Minibinder designs against a YdhG-like domain-containing protein from Chitinophagaceae

Target sequence: MAEIKTKPGQENITDFLNTITPENKKKDAFQLLALFEKITGLAPQLWGGAIVGFGKYEYQQKGGQKGEWFLAGFSPRKSNISIYTMAGFEQYESLLKQLGKHKTGMGCLYINKLADIDITVLEQIARSSFEEIKKKSTTLVRY

Starting binder sequence: EEVDFDREAFLMLDGGGLYLIVNVEIDDKIKSQKYLFEDGELIEVTNENPKLKPIRKKIADFVKEALKELNQ

Structure prediction before any mutation:
């Protein structure tokens, strides 16, 4: 079941990451946490019980109320790790060729494990993507 | 029980618009579909993926649920 949630949870991120199995995926998740904290300078929040998200912006809901969504993040899932870049990939073609084993969908990288990829290349992609999205959402970022 | 990852949905800012993205794994490849999202509504499919036709109903049901969550 795939689930989308518009509000960040109040859950402790470390408690969530400590539930991840197997051990190497849990280790990867903690490395990604540190990486995204470094890139964004922001504290993480848990979205939909499964996405470690960083930053947020507001969007208009039906009927005029506001929803919230994260700017960047990752989700350690059962079969892979989702990395939410939230920007198009056309400017990252060269970096993606250097990244290692991955798949792309719109706005998202999918990897099996960090050992399959060059984390310094991932950092370059994620940092550039975050800065692009932050610029697009500057008036919506809340801190 | 639902498969752990065969699909997901999330919002994406792209080209000044806000979009709902649906990514689905089929045959070890990721197929994407993008919907223009405005004021809590899906306005149009802006990147219809013909590879998703065989599961169109499942995608539609998934999108309906995602849209409901986006408006809570």
């Amino acid at each position: 079941m795939a689930e989308i949630k518009t509000k960040p949870g109040q859950e402790n991120i470390t408690d969530f990451l400590n539930t991840i199995t197997p051990e190497n995926k849990k280790k990867d998740a903690f490395q990604l946490l540190a990486l995204f904290e470094k890139i964004t300078g922001l504290a993480p929040q848990l979205w939909g019980g499964a996405i470690v998200g960083f930053g947020k912006y507001e969007y208009q809901q039906k009927g005029g109320q506001k929803g919230e969504w994260f700017l960047a993040g990752f989700s350690p899932r059962k079969s892979n790790i989702s990395i939410y870049t939230m920007a198009g990939f056309e400017q990252y073609e060269s970096l993606l060729k250097q990244l290692g084993k991955h798949k792309t969908g719109m706005g998202c990288l999918y990897i099996n494990k960090l050992a399959d990829i060059d984390i310094t290349v991932l950092e370059q992609i994620a940092r550039s993507s975050f800065e692009e999205i932050k610029k697009k959402s500057t008036t919506l970022v809340r801190y | 029980e639902e498969v752990d990852f065969d699909r997901e949905a999330f919002l994406m800012l792209d080209g000044g618009g806000l979009y709902l993205i649906v990514n689905v794994e089929i045959d070890d490849k990721i197929k994407s579909q993008k919907y223009l999202f405005e004021d809590g509504e899906l306005i149009e499919v802006t990147n219809e993926n013909p590879k998703l036709k065989p599961i169109r109903k499942k995608i539609a049901d998934f999108v309906k649920e995602a849209l409901k969550e986006l408006n809570q």

All structures and binding effects described here are predictions, and none has been measured.

Design 1. The starting binder, our first parent sequence, receives I30->N and G40->D. Computed binding goes down sharply, and the variant cannot be placed reliably on the target. In the parent, I30 in strand 3 lies against target K103, T104, G105 and Y110, while the backbone of loop residue G40 hydrogen-bonds to that of target Q60. Asparagine may be too polar for the first site, or aspartate may restrict a loop that needs glycine's flexibility. The two effects cannot be separated, and neither mutation is kept.

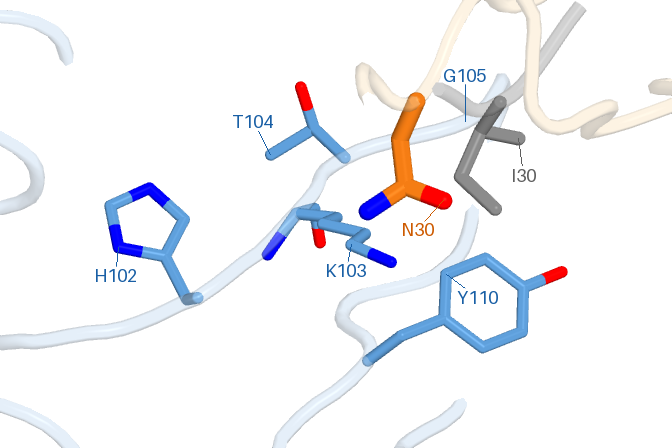
I30->N, overlaid on the parent's pose near target K103, T104, G105 and Y110, with the old side chain gray, the new one orange and target residues blue. The close-ups each come from a single predicted structure, whose polar contacts are dashed; the text goes by what most predictions agree on, which may be fewer bonds.

Design 2. D14->E, in binder strand 1, is computed to be favorable. Glutamate keeps the negative charge and reaches farther, yet both side chains only graze target K136. Elsewhere, binder D39 and E41 stop resting against target Q60 and K62, respectively. These contacts do not account for the gain. This design becomes the parent sequence.

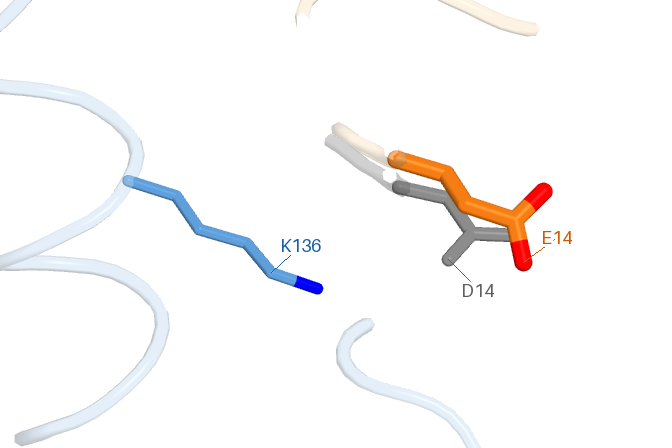
D14->E with target K136.

Design 3. The pair K31->Y and N47->S ranks higher than the parent sequence. Neither binder position, 31 in strand 3 or 47 in a loop, holds a consistent contact with the target before or after mutation. An effect on the binder's own fold is possible, since tyrosine suits β-strands, but neither mutation can be credited alone. Both join E14 in the new parent sequence.

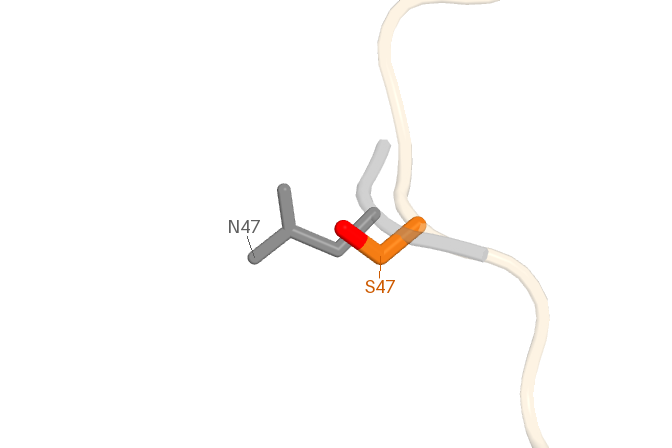
N47->S, with no target residue near enough to show.

Design 4. Together, R7->A and E8->P in strand 1 are expected to hurt binding severely. Binder E8 forms a salt bridge with target R77 and hydrogen-bonds to S82, Y84 and Y110. Proline can do neither and merely leans on target I51 and R77. Position 7 also loses its backbone hydrogen bond to R77. New contacts from binder D4 to target S79 and from binder F5 to target A2 do not compensate. Losing the glutamate's network is a likely cause, though E8->P is not tested alone. The parent stays.

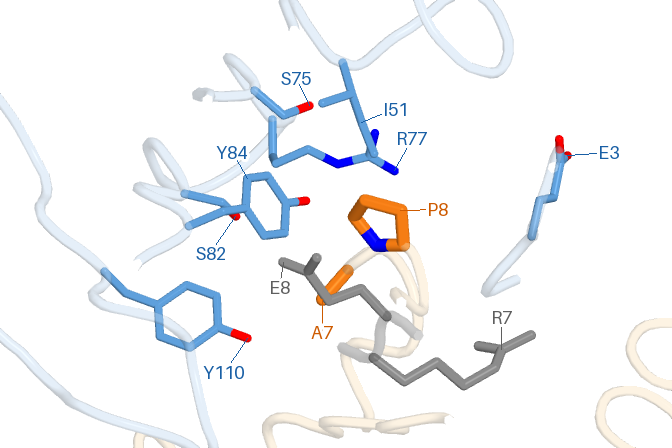
E8->P and R7->A with target I51, R77, S82, Y84 and Y110.

Design 5. Q72->M, at the binder's C-terminus, ranks lower. The glutamine has no lasting target contact in the parent, whereas methionine settles against target Y59 and Q61. Binder L13 and the backbones of G16 and G17 also engage target Y143. However, L13 leaves target S137 and binder E69 leaves target I4. The rearrangement may cost more than the added hydrophobic contact returns, and Q72 is retained.

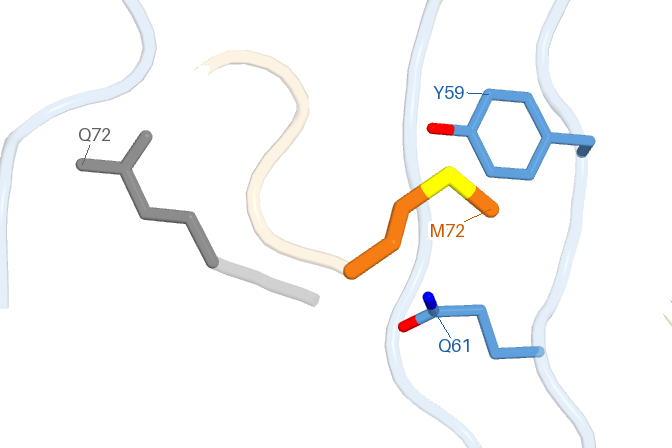
Q72->M with target Y59 and Q61, the old binder overlaid on the new pose.

Design 6. With L13->I and A66->P, computed binding goes down. In strand 1, isoleucine keeps leucine's contacts with target Y57 and S137 and adds K136 and L140. In the helix, alanine skims target I4, while proline meets K5. The binder shifts as a whole, and despite new contacts with target A87 and K62, binder L11 loses its backbone hydrogen bond to target W69, E8 fits less closely against target R77, and E69 leaves target I4. Either the β-branched isoleucine or a proline-distorted helix could be responsible. Both mutations are dropped.

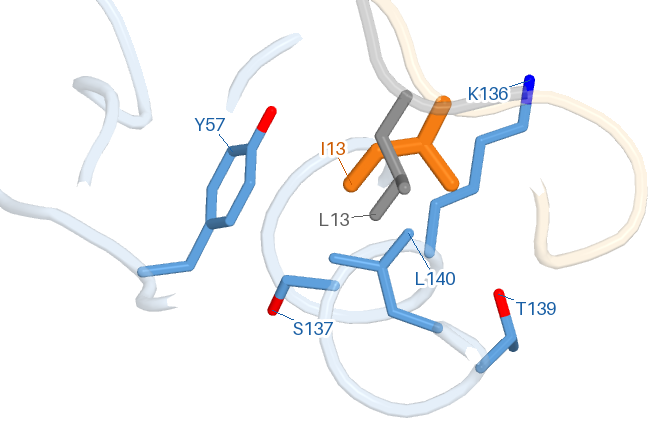
L13->I with target Y57, K136, S137 and L140.

Design 7. The charge reversal D61->K in the binder helix is computed to be unfavorable. Neither side chain maintains contact with the target, so the interface offers no direct explanation. The target is rich in lysine, and a more positive binder might suit it less well, but that is conjecture. D61 remains.

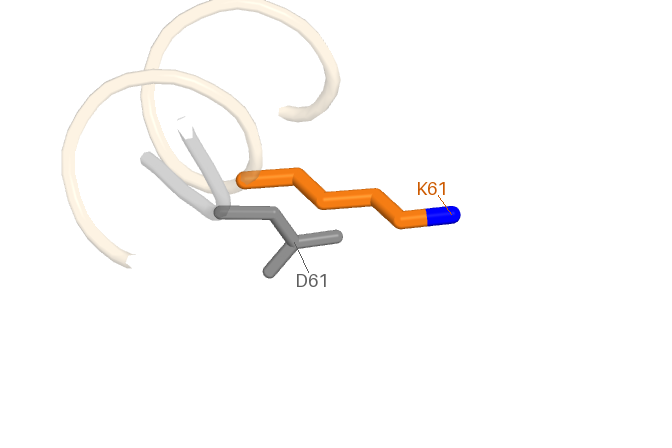
D61->K, with no target residue within drawing range.

Design 8. Combining I30->T with T46->F is expected to hurt. Threonine is branched like isoleucine but smaller and more polar, and the close fit against target K103, T104, G105 and Y110 fades to a light touch on T104, G105 and Y110. At binder loop position 46, phenylalanine turns a glancing contact with target M106 into a fuller one. As in design 1, the result is consistent with position 30 needing nonpolar bulk, although the partner mutation may contribute. The parent is unchanged.

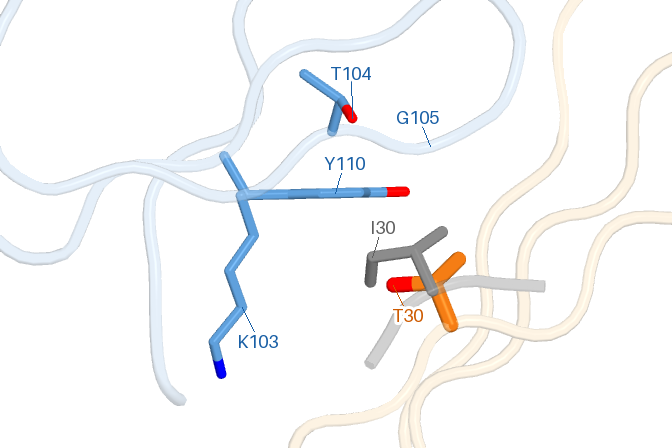
I30->T with target K103, T104, G105 and Y110.

Design 9. D39->Y, in a binder loop, ranks below the parent sequence. D39 hydrogen-bonds through its backbone to target Q61 and also bonds to the backbone of G63. Tyrosine instead lies along target Q60 and Q61 and makes a backbone hydrogen bond with K62. Other contacts appear, including a salt bridge from binder E41 to target K62, while binder E69 loosens against target K5. A short hydrogen-bond acceptor seems to suit this polar stretch of the target better than an aromatic ring, so the aspartate stays.

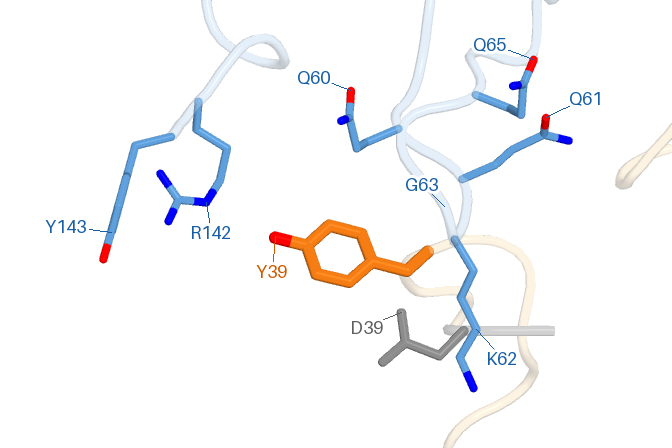
D39->Y with target Q60, Q61, K62 and G63.

Design 10. N23->Y with I30->Y is computed to be strongly unfavorable, and no dependable bound arrangement emerges. In the parent, N23 in strand 2 rests on target G105 and hydrogen-bonds to Y110 and the M106 backbone. Binder I30 covers the same patch. Two large rings probably crowd this close-fitting site and disrupt the asparagine's bonds, but their individual shares are unknown. Neither is carried forward.

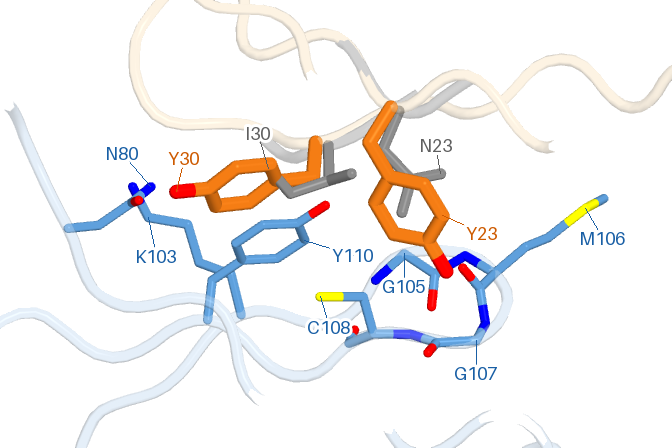
N23->Y and I30->Y, overlaid on the parent's pose near target K103, G105, M106 and Y110.

Design 11. F37->I, in strand 3, leaves computed binding essentially unchanged. Phenylalanine contacts target Q61 and Q65, and its backbone hydrogen-bonds to Q61. Isoleucine keeps only the packing against Q61. The ring and the hydrogen bond therefore appear dispensable when another hydrophobic, strand-friendly residue fills the position. With no gain, the parent keeps F37.

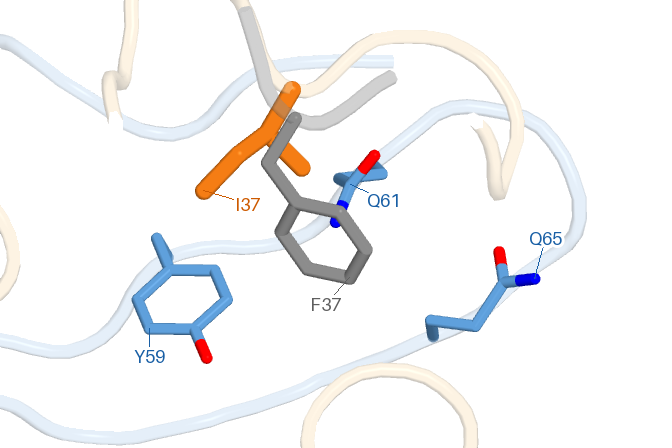
F37->I with target Y59, Q61 and Q65.

Design 12. E65->P, in the binder helix, ranks about level with the parent sequence. Neither residue engages the target consistently. Binder E69 and N71 gain hydrogen bonds to target T6 and Q65, respectively, while binder E8 loosens against target Y110 and binder L11 leaves target Y59. Proline usually disturbs a helix, but these changes may offset one another. The mutation is not adopted.

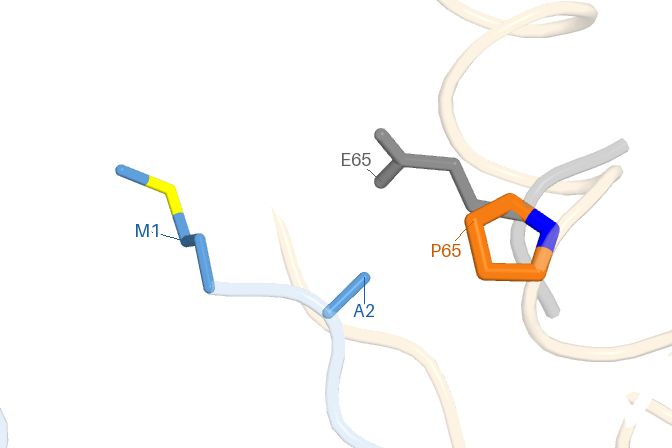
E65->P with target M1 and A2.

Design 13. E2->R, near the binder's N-terminus, is computed to be neutral. This loop position makes no persistent target contact with either charge. Contacts appear elsewhere, from binder L13, D28 and E41 to target K136, K103 and K62, respectively, without a net benefit. Compared with design 7, this suggests that added positive charge is not costly everywhere. The parent stands.

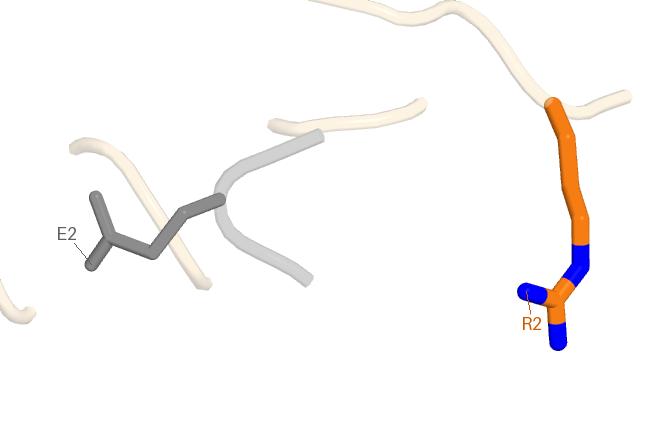
E2->R, with the old binder overlaid on the new pose and no target residue nearby.

Design 14. E65->M is expected neither to help nor to hurt. Methionine brushes target M1, where glutamate has no stable partner. Binder L13 gains contact with target K136, while binder E69 loosens against target K5 and approaches the like-charged target E3. Position 65 seems too peripheral for a hydrophobic side chain to pay off, and E65 is retained.

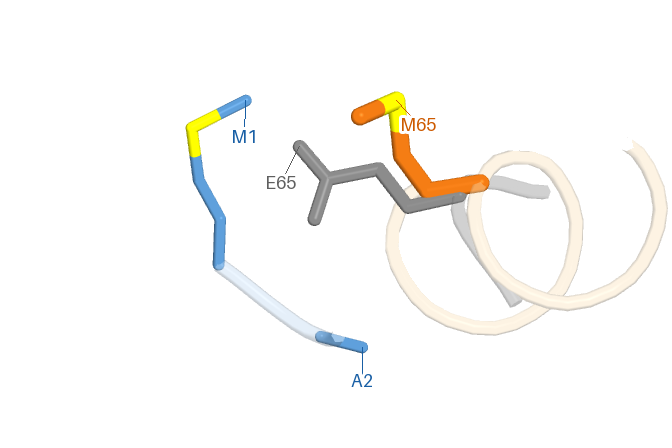
E65->M with target M1 and A2.

Design 15. On making L11->D in strand 1, computed binding falls steeply, and the bound position of the binder becomes uncertain. The parent's leucine nestles against target Y59 and W69, and its backbone hydrogen-bonds to W69. Aspartate offers these aromatic rings little nonpolar surface, and its charge would be costly to bury. As the only mutation here, it marks L11 as an important predicted anchor, which the parent keeps.

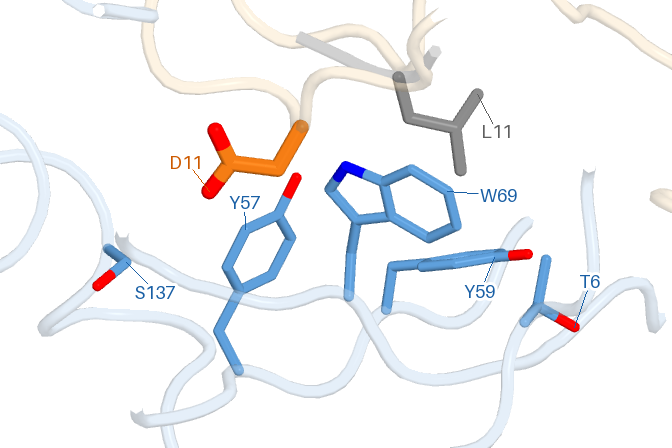
L11->D, overlaid on the parent's pose near target Y57, Y59 and W69.

Design 16. E65->Q ranks about the same as the parent sequence. Glutamine removes the charge and, like glutamate, finds no regular partner on the target. Binder E69 again eases away from target K5 and toward E3. With proline, methionine and glutamine all tolerated, the side chain at binder position 65 appears to matter little. The parent is kept.

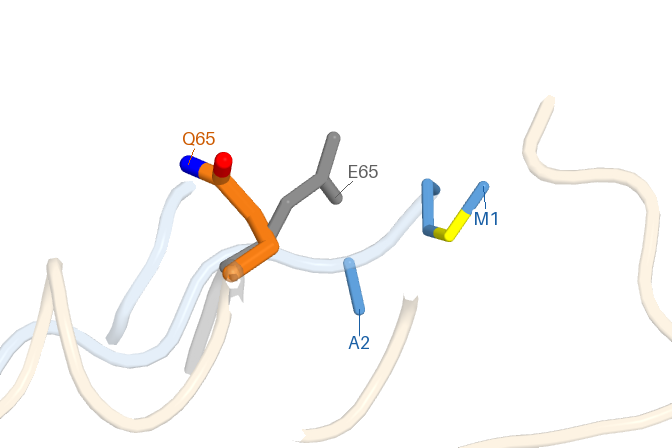
E65->Q with target M1 and A2.

Design 17. The strand 1 pair R7->Q and L11->Y ranks far lower. Glutamine preserves the backbone hydrogen bond from position 7 to target R77. Tyrosine still contacts target W69 and keeps the backbone bond there, but it gives up Y59 for I4 and T6. Binder L13 also leaves target S137, and binder E69 leaves target I4. Taken with design 15, this suggests that position 11 needs leucine's size as well as its nonpolar character, although the loss of arginine could contribute. Neither mutation is kept.

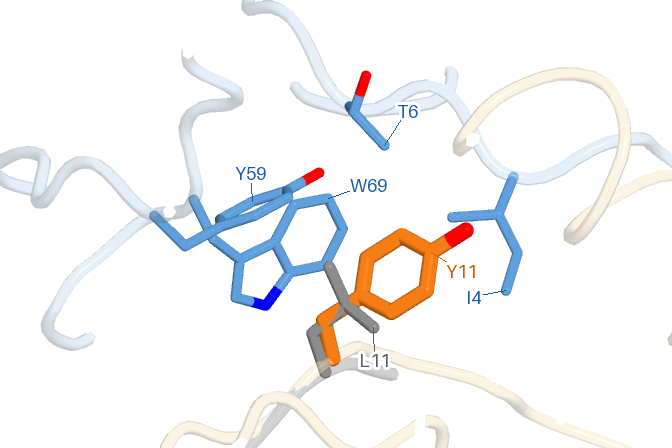
L11->Y with target I4, T6, Y59 and W69.

Design 18. E69->D, near the end of the binder helix, makes no clear difference to computed binding. Glutamate lies against target I4 and K5 and forms a salt bridge with K5. The shorter aspartate loses these contacts and only grazes target M1, while binder L13 picks up target K136. The salt bridge evidently adds little, perhaps because the target's N-terminal segment is flexible and exposed to water. E69 stays in the parent.

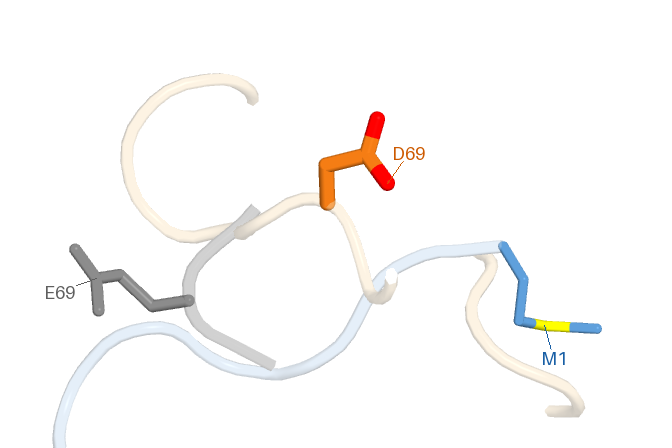
E69->D with target M1, the old binder overlaid on the new pose.

The best overall is design 3, which carries D14->E, K31->Y and N47->S. It ranks higher than the starting binder, and its interface is predicted with confidence.

Final binder sequence: EEVDFDREAFLMLEGGGLYLIVNVEIDDKIYSQKYLFEDGELIEVTSENPKLKPIRKKIADFVKEALKELNQ

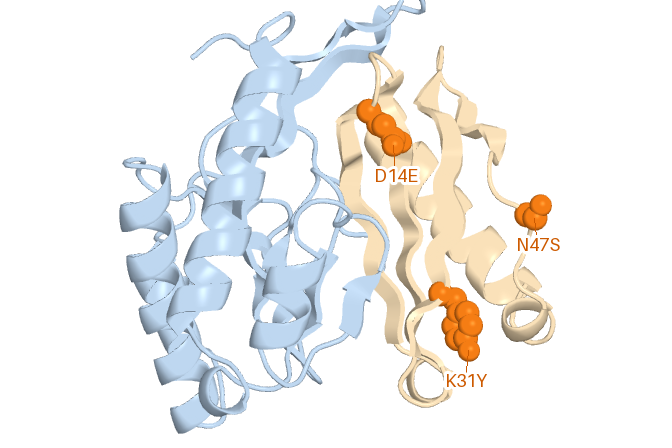
The final complex, with the target pale blue, the binder pale orange and the side chains that differ from the start as orange spheres.

The predictions favor a binder whose strand 1 carries both a polar and a hydrophobic anchor. Glutamate at position 8 pairs with target R77, S82, Y84 and Y110, and leucine at 11 fits against target Y59 and W69. Binder F10 and M12, though never varied, extend the nonpolar surface over target W69, Y84 and M86, while L13 meets target Y57 and S137.

Along target K103 to M106 and Y110, the predictions favor a compact hydrogen-bonding residue at binder position 23 and a medium-sized aliphatic one at 30, although both were changed only in pairs. Binder E25 and D28 supply negative charge for target K103, and aspartate at 39 suits target Q61 and G63. Positions 2, 37, 65 and 69 tolerate the substitutions tried.

The predictions argue against charge at binder position 11, tyrosine at 39, lysine at 61 and methionine at 72. Paired mutations also caution against proline at 8, tyrosine at 11 or 23, and polar or bulky replacements at 30. The computed gains come from positions with little or no target contact, so the favored approach is to preserve the anchors and explore around them, without assuming that added contacts mean stronger predicted binding.